Editing a nanobody against a DUF2624 domain-containing protein

The target was a DUF2624 domain-containing protein from the Terrabacteria group, possibly a single domain of it: MFQLIKNYVSKMKIEDVRKFALKNGIELSDSELDFVYRFVKKNYEALYANPNIDLSKYKNHFSEENYQKIMKLVTEYKAKYLGM

The starting nanobody, numbered sequentially along its chain, was: QVQLVESGGGVVQPGRSLRLSCAASGSISSIVTMGWYRQAPGKQRELVASINVVYNYINYADSVKGRFTISRDNSKNTMYLQMNSLKPEDTAVYYCYAVAFNLSPEDTDLFAKYWGQGTQVTVSS

Predicted complex (target, then binder):
Amino acid sequence: MFQLIKNYVSKMKIEDVRKFALKNGIELSDSELDFVYRFVKKNYEALYANPNIDLSKYKNHFSEENYQKIMKLVTEYKAKYLGM
Amino acid sequence: QVQLVESGGGVVQPGRSLRLSCAASGSISSIVTMGWYRQAPGKQRELVASINVVYNYINYADSVKGRFTISRDNSKNTMYLQMNSLKPEDTAVYYCYAVAFNLSPEDTDLFAKYWGQGTQVTVSS
Repeated sequence: MFQLIKNYVSKMKIEDVRKFALKNGIELSDSELDFVYRFVKKNYEALYANPNIDLSKYKNHFSEENYQKIMKLVTEYKAKYLGM
Repeated sequence: QVQLVESGGGVVQPGRSLRLSCAASGSISSIVTMGWYRQAPGKQRELVASINVVYNYINYADSVKGRFTISRDNSKNTMYLQMNSLKPEDTAVYYCYAVAFNLSPEDTDLFAKYWGQGTQVTVSS
């Protein structure tokens, strides 16, 4: 599983992140998109190791609207797909 | 592509036990979650039990806690549901399901769900 995620992240492009967000009703600014892309590239190992990591400390990188949408999406995906 | 085949359903008396099996085939290395849903006539499909094979979370519906046990074998190709102390209200079609991680980031679907065809469990005296 981890190797599959590592390969996924290695292939991931910034526009993949934009398209995924748009599909889920989240229109990221250019700065928000850059942050999310770099954050995932840098931190996917930590996110994989602890899926309950506290993300609230990154709130200031987003508009209030986009932060709320992102946290709702994360919560919904955990419940729907990961049984969390 | 994941294919799921359930077996082990049947007609039993209240208080008896059944063991359901779910055999997975195809692209099984990408599976992150497996579990069971059930649907009684005229009711919505409901979660019975799930196991996350990455983080080892196991969930049960309140109505089955202490009576049902979800497990996987060491090969990780087959999942089981041991159903003890069966009640008439457990009567339903039981569906195996799996959630798989999508390997292609250009595809906007991060996960895919797969369903078996269902197996009937009837608890009647």

All structures and binding outcomes described here were predicted by computation, and none was measured.

The first design changed the binder's threonine 33 to serine in CDR1, and it was predicted to underperform the baseline, at this point the starting nanobody. Thr33 had formed a hydrogen bond with the backbone of target Tyr81. The variant gave no reliable pose to inspect. Serine keeps the hydroxyl, so the missing methyl group may have helped to orient it.

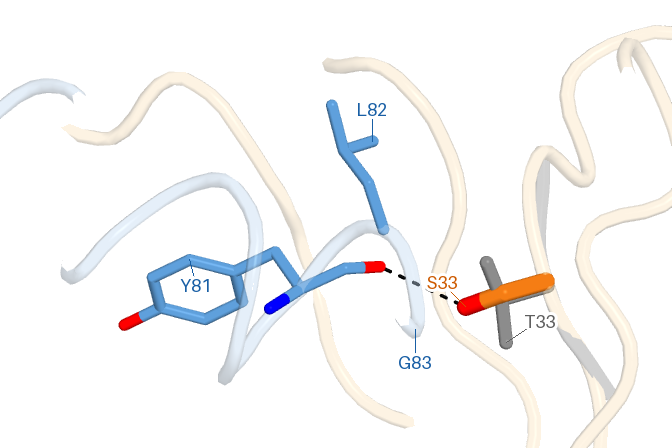
Threonine 33 to serine near target Tyr81, Leu82 and Gly83, with the old side chain in gray, the new one in orange and target residues in blue. These views use one predicted model apiece and draw its polar contacts as dashes; the text goes by what most predictions agree on, which may be fewer bonds.

The modeling suggested that phenylalanine 101 to isoleucine, in CDR3, loosened binding greatly. Phe101 had rested against Ile5 and Tyr8 on a target helix, and the variant could not be placed with confidence. Isoleucine is also hydrophobic, but it is shorter and branched, and probably could not replace the broad face of the ring.

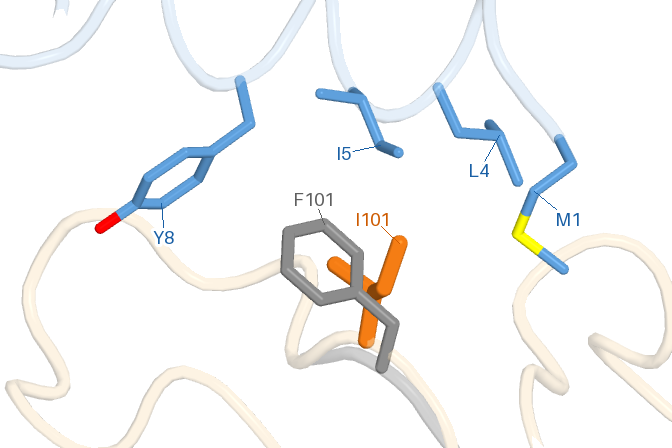
Phenylalanine 101 to isoleucine, with target Met1, Leu4, Ile5 and Tyr8.

The asparagine 59 to glutamine variant, in CDR2, behaved in the prediction much like the baseline. Both amides formed a hydrogen bond with the backbone of target Gly83, and the longer glutamine also lay against that residue. The extra reach brought no clear benefit, so Asn59 stayed.

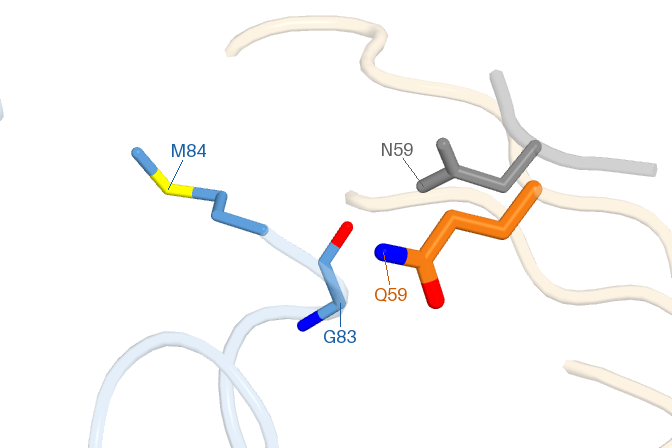
Asparagine 59 to glutamine, with target Gly83 and Met84.

With tyrosine 55 to glutamine, also in CDR2, the binder's predicted hold loosened sharply. Tyr55 had combined a hydrogen bond to the backbone of target Tyr48 with packing against Pro51. No trustworthy pose emerged for glutamine. It can form hydrogen bonds, but it lacks the rigid ring that likely let tyrosine do both jobs together.

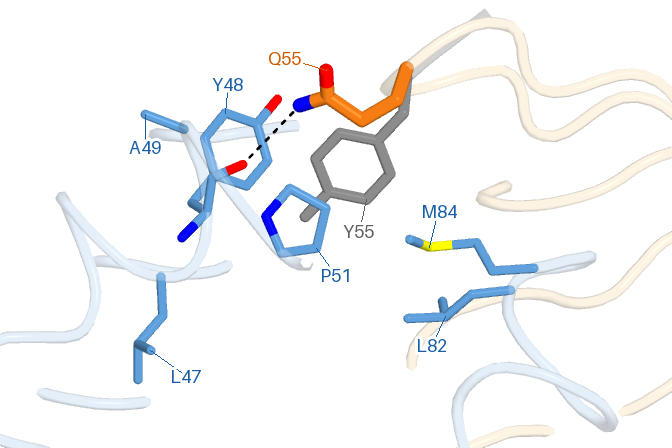
Tyrosine 55 to glutamine, with target residues including Tyr48 and Pro51.

With tyrosine 57 changed to proline, the binder was predicted to fall far below the baseline. This CDR2 tyrosine had made a hydrogen bond to target Asn52 and leaned on Met84. The variant's pose was too uncertain to read. Proline has no side-chain donor and restricts the backbone, so it may have distorted CDR2 as well as giving up those contacts.

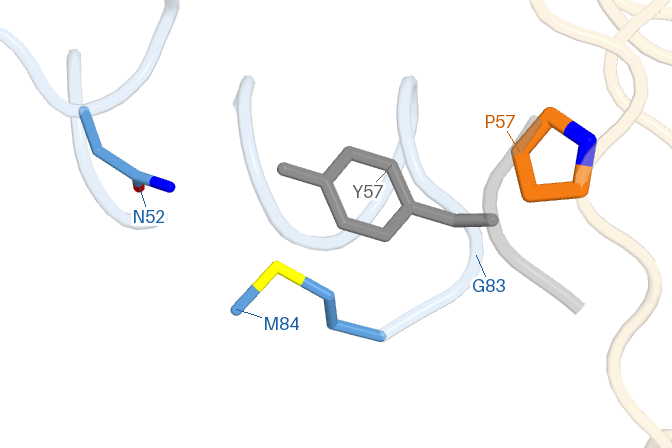
Tyrosine 57 to proline, with target Asn52, Gly83 and Met84.

The modeled complex suggested that serine 30 to threonine, in CDR1, tightened binding. Both residues only grazed target Met1 and Leu4, so the contacts did not explain the gain. An added methyl group could suit those nonpolar neighbors or steady the loop. This design became the baseline.

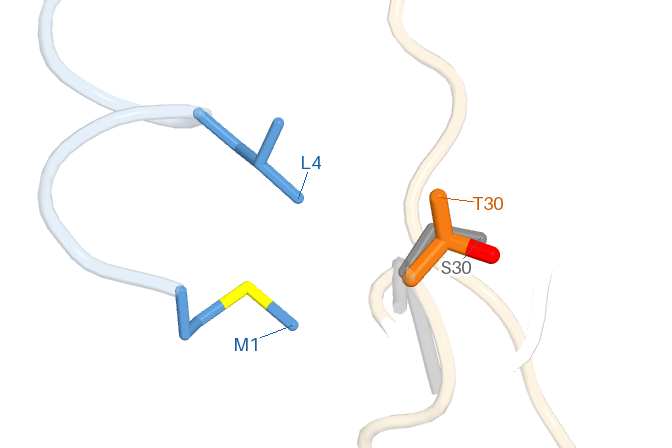
Serine 30 to threonine, with target Met1 and Leu4.

The tyrosine 57 to lysine variant came out as a severely compromised binder in the prediction. The hydrogen bond to target Asn52 and the packing on Met84 gave way to a glancing touch on Gly83, while the binder's Tyr55 took up contact with Met84. In this model the lysine found no real partner, which may account for the loss.

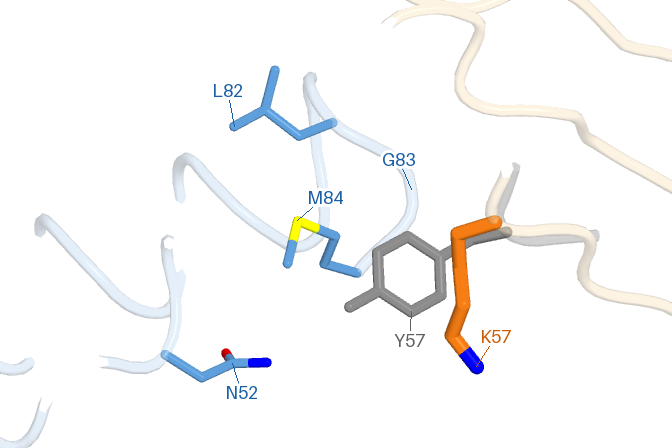
Tyrosine 57 to lysine, with target Asn52, Leu82, Gly83 and Met84.

With phenylalanine 111 to tryptophan, in CDR3, the computed hold on the target became much weaker. Phe111 had nestled against Tyr77, Tyr81 and Leu82 on the target's last helix. The variant yielded no dependable pose, but a reasonable inference is that this hydrophobic site had no room for the larger indole.

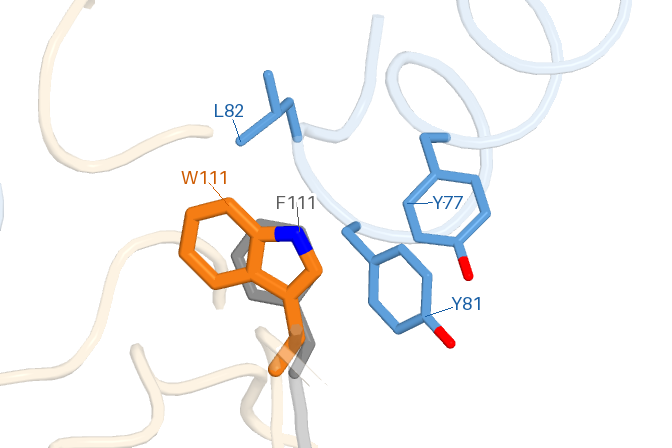
Phenylalanine 111 to tryptophan, with target Tyr77, Tyr81 and Leu82.

With phenylalanine 101 changed to tyrosine, the binder was expected to underperform the baseline by a wide margin. The phenyl ring had packed against target Ile5 and Tyr8, and the position of the variant was unresolved. Tyrosine adds only a hydroxyl, which may have been crowded or buried without a partner. Together with the isoleucine result, this pointed to a site selective for both shape and nonpolar character.

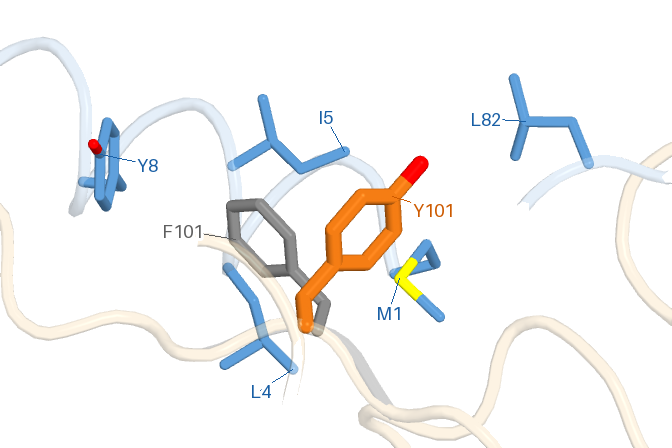
Phenylalanine 101 to tyrosine, with target Met1, Leu4, Ile5, Tyr8 and Leu82.

The modeling indicated that leucine 110 to phenylalanine, in CDR3, weakened binding substantially. In the baseline Leu110 sat against target Tyr77, and no credible arrangement was found for the variant. An aromatic neighbor might seem to invite another ring, but phenylalanine may have been too bulky and rigid for the space.

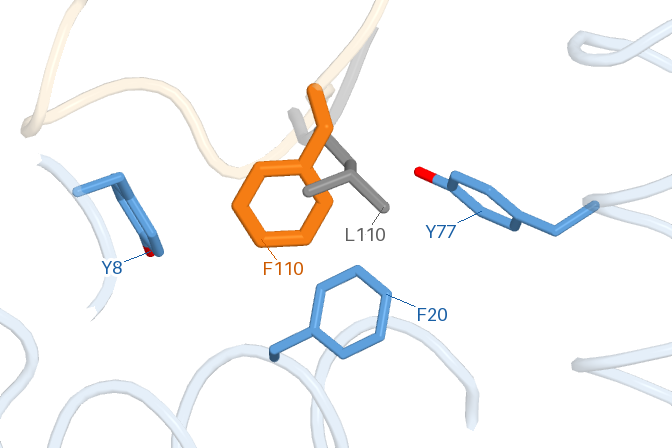
Leucine 110 to phenylalanine, with target Tyr8, Phe20 and Tyr77.

The glutamate 106 to arginine variant, in CDR3, behaved as an improved binder in the prediction. Glu106 had just brushed target Asp16, one acid beside another. Arginine packed against Asp16, formed a salt bridge with it and made a hydrogen bond to the backbone of target Lys11. Turning a likely repulsion into an attraction plausibly explained the gain, and Arg106 joined Thr30 in the baseline.

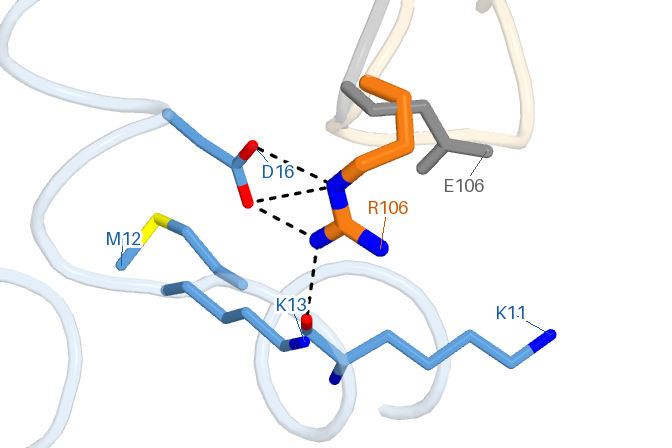
Glutamate 106 to arginine, with target Lys11, Met12, Lys13 and Asp16.

With tyrosine 55 to methionine, the modeled hold loosened. Methionine kept the packing on target Pro51 but could not make the hydrogen bond to the backbone of Tyr48, and the binder's Tyr57 lost its bond to target Asn52 too. The drop was smaller than with glutamine, suggesting that nonpolar packing supplied part of what tyrosine offered here.

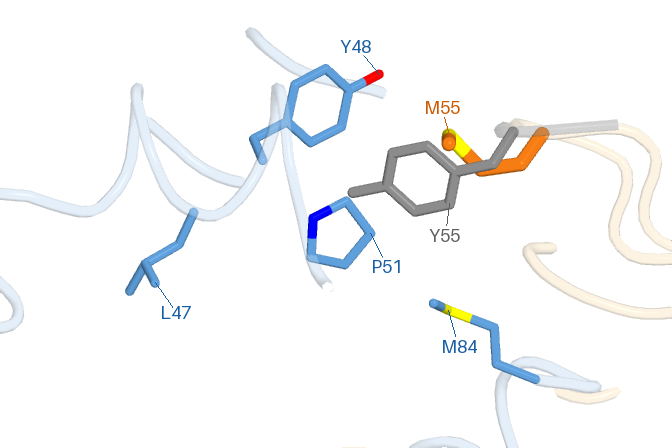
Tyrosine 55 to methionine, with target Leu47, Tyr48, Pro51 and Met84.

With leucine 110 changed to phenylalanine again, now alongside Arg106, the binder was predicted to do far worse than the baseline. Leucine had contacted target Tyr8 and Tyr77, whereas the ring lay against Tyr8 and Phe20. The binder's Thr108 gained a backbone hydrogen bond to target Lys23, but binder Phe101, Pro105 and Lys113 lost their packing on target Tyr8, Met12 and Lys80, respectively. The larger residue seemed to push CDR3 out of its seat.

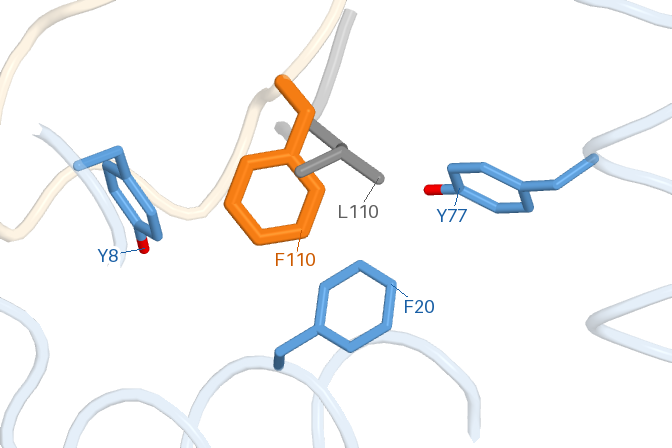
Leucine 110 to phenylalanine, with target Tyr8, Phe20 and Tyr77.

The modeled complex suggested that valine 32 to threonine, in CDR1, loosened binding. Threonine kept valine's packing on target Met1 and Leu82 and even added a hydrogen bond to the backbone of Tyr81. The contacts alone therefore did not explain the decline. Perhaps the new bond failed to repay the cost of taking a hydroxyl out of water and placing it among nonpolar side chains.

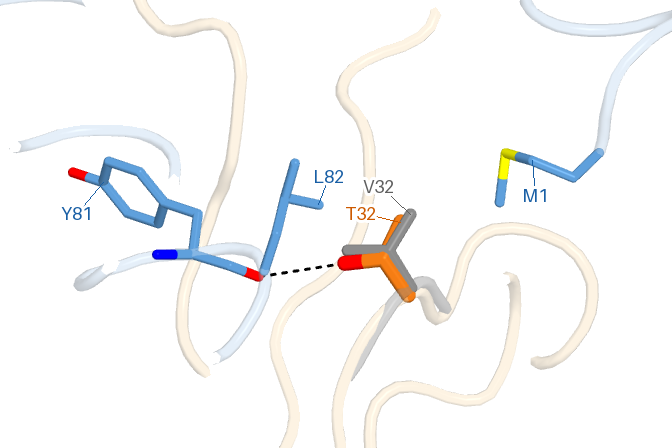
Valine 32 to threonine, with target Met1, Tyr81 and Leu82.

The leucine 103 to glycine variant, in CDR3, was computed to be a better binder. Leucine had packed on target Leu4, while glycine only skimmed Tyr8, and the binder's Lys113 lost its contact with target Lys80. Nothing in these contacts clearly accounted for the improvement. Glycine may have let the loop adopt a less strained backbone. Gly103 was carried forward with Thr30 and Arg106.

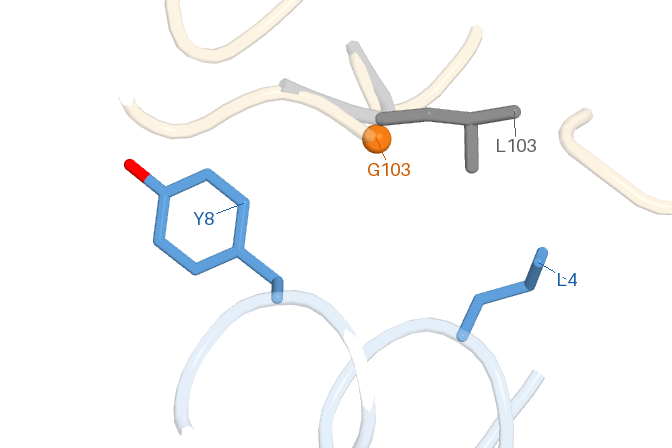
Leucine 103 to glycine, with target Leu4 and Tyr8.

With proline 105 to phenylalanine, in CDR3, the predicted hold loosened greatly. The new ring touched the same target residues as proline, namely Tyr8, Lys11, Met12 and Asp16, and the binder's Leu110 gained packing on target Phe20. However, binder Arg106 lost both its salt bridge to Asp16 and its hydrogen bond to Lys11, and Thr108 no longer packed on target Lys23. The compact, rigid proline had probably been positioning its neighbors.

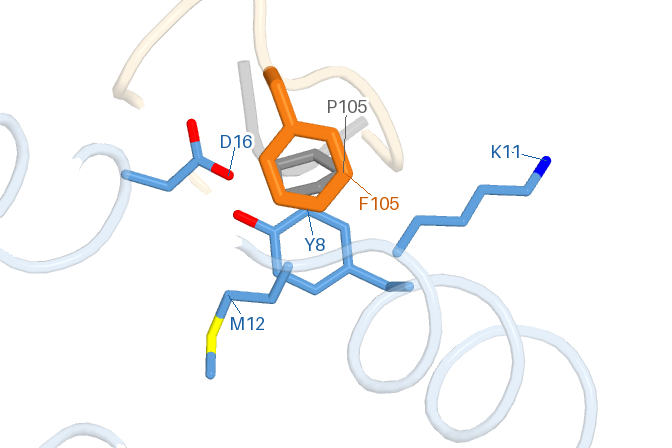
Proline 105 to phenylalanine, with target Tyr8, Lys11, Met12 and Asp16.

With tyrosine 57 changed to lysine again, on a baseline now carrying Arg106 and Gly103, the binder was predicted to roughly match that baseline. The contacts with target Asn52 and Met84 went as before, and binder Tyr55 again picked up Met84, but this time lysine made a hydrogen bond to the backbone of target Gly83. That bond, or the improved CDR3, may have offset the loss seen earlier. With no gain, Tyr57 was retained.

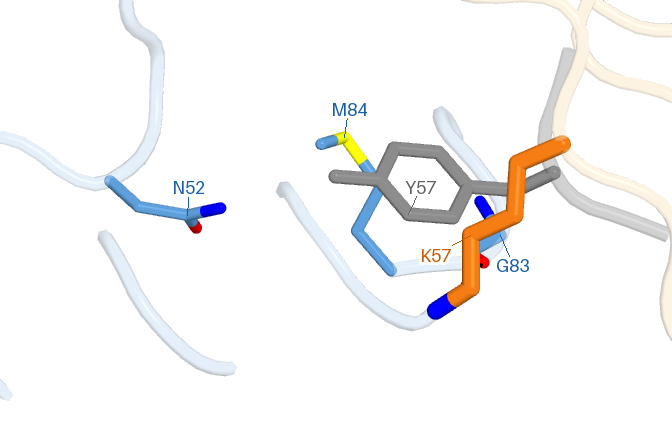
Tyrosine 57 to lysine, with target Asn52, Gly83 and Met84.

The modeled complex suggested that serine 104 to aspartate, in CDR3, left binding essentially unchanged. Either residue made only marginal contact with target Tyr8. Nearby, binder Arg106 took over packing on target Asp16 from Pro105, and binder Thr108 and Leu110 gained contact with target Phe20. The position seemed peripheral enough to accept a charge, and the edit was not kept.

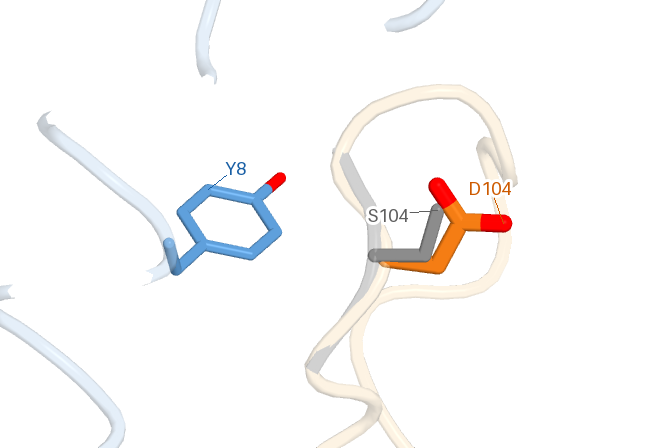
Serine 104 to aspartate, with target Tyr8.

The best design overall combined serine 30 to threonine, leucine 103 to glycine and glutamate 106 to arginine. Its interface was modeled with confidence, and it was predicted to bind far better than the starting nanobody.

Its sequence was: QVQLVESGGGVVQPGRSLRLSCAASGSISTIVTMGWYRQAPGKQRELVASINVVYNYINYADSVKGRFTISRDNSKNTMYLQMNSLKPEDTAVYYCYAVAFNGSPRDTDLFAKYWGQGTQVTVSS

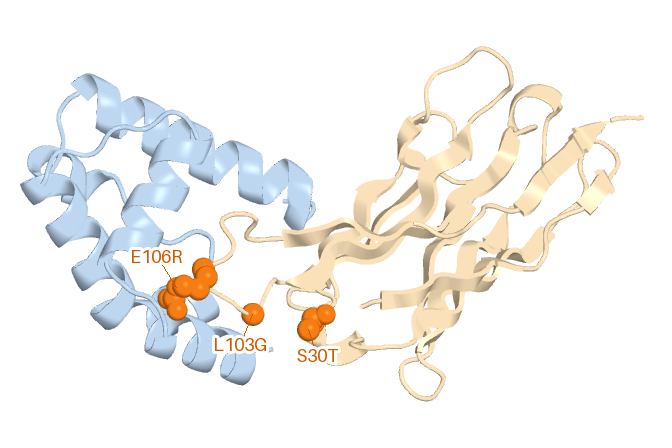
The whole final complex, with the target in pale blue, the binder in pale orange and the side chains that differ from the start as orange spheres.

Taken together, the predictions favored closely fitted nonpolar side chains against the target's helices. In the binder these were Phe101 against target Met1, Leu4, Ile5 and Tyr8, Leu110 against Tyr8 and Tyr77, Phe111 against Tyr77, Tyr81 and Leu82, and Val32 against Met1 and Leu82. Threonine was preferred to serine at 30, where it finally packed on target Leu4. The models argued against extra bulk at 110 and 111, an added hydroxyl at 32 or 101, and replacing the ring at 101 with isoleucine.

Around that core, the predictions favored polar groups that could reach the target's backbone: Thr33 to target Tyr81, Tyr55 to Tyr48, and either amide at 59 to Gly83. Tyrosine was the safest choice at 57, where proline fared badly and lysine depended on context. The binder's Asn52 bond to the backbone of target Leu82, and the pairing of its Thr108 and Asp109 with target Lys23, were present at both start and finish but were never edited.

In CDR3, the predictions favored arginine over an acid at 106, facing target Asp16, despite the like charge of target Lys13 nearby. They also favored keeping proline at 105 and using glycine at 103, apparently because the shape of this loop mattered more than any single added contact.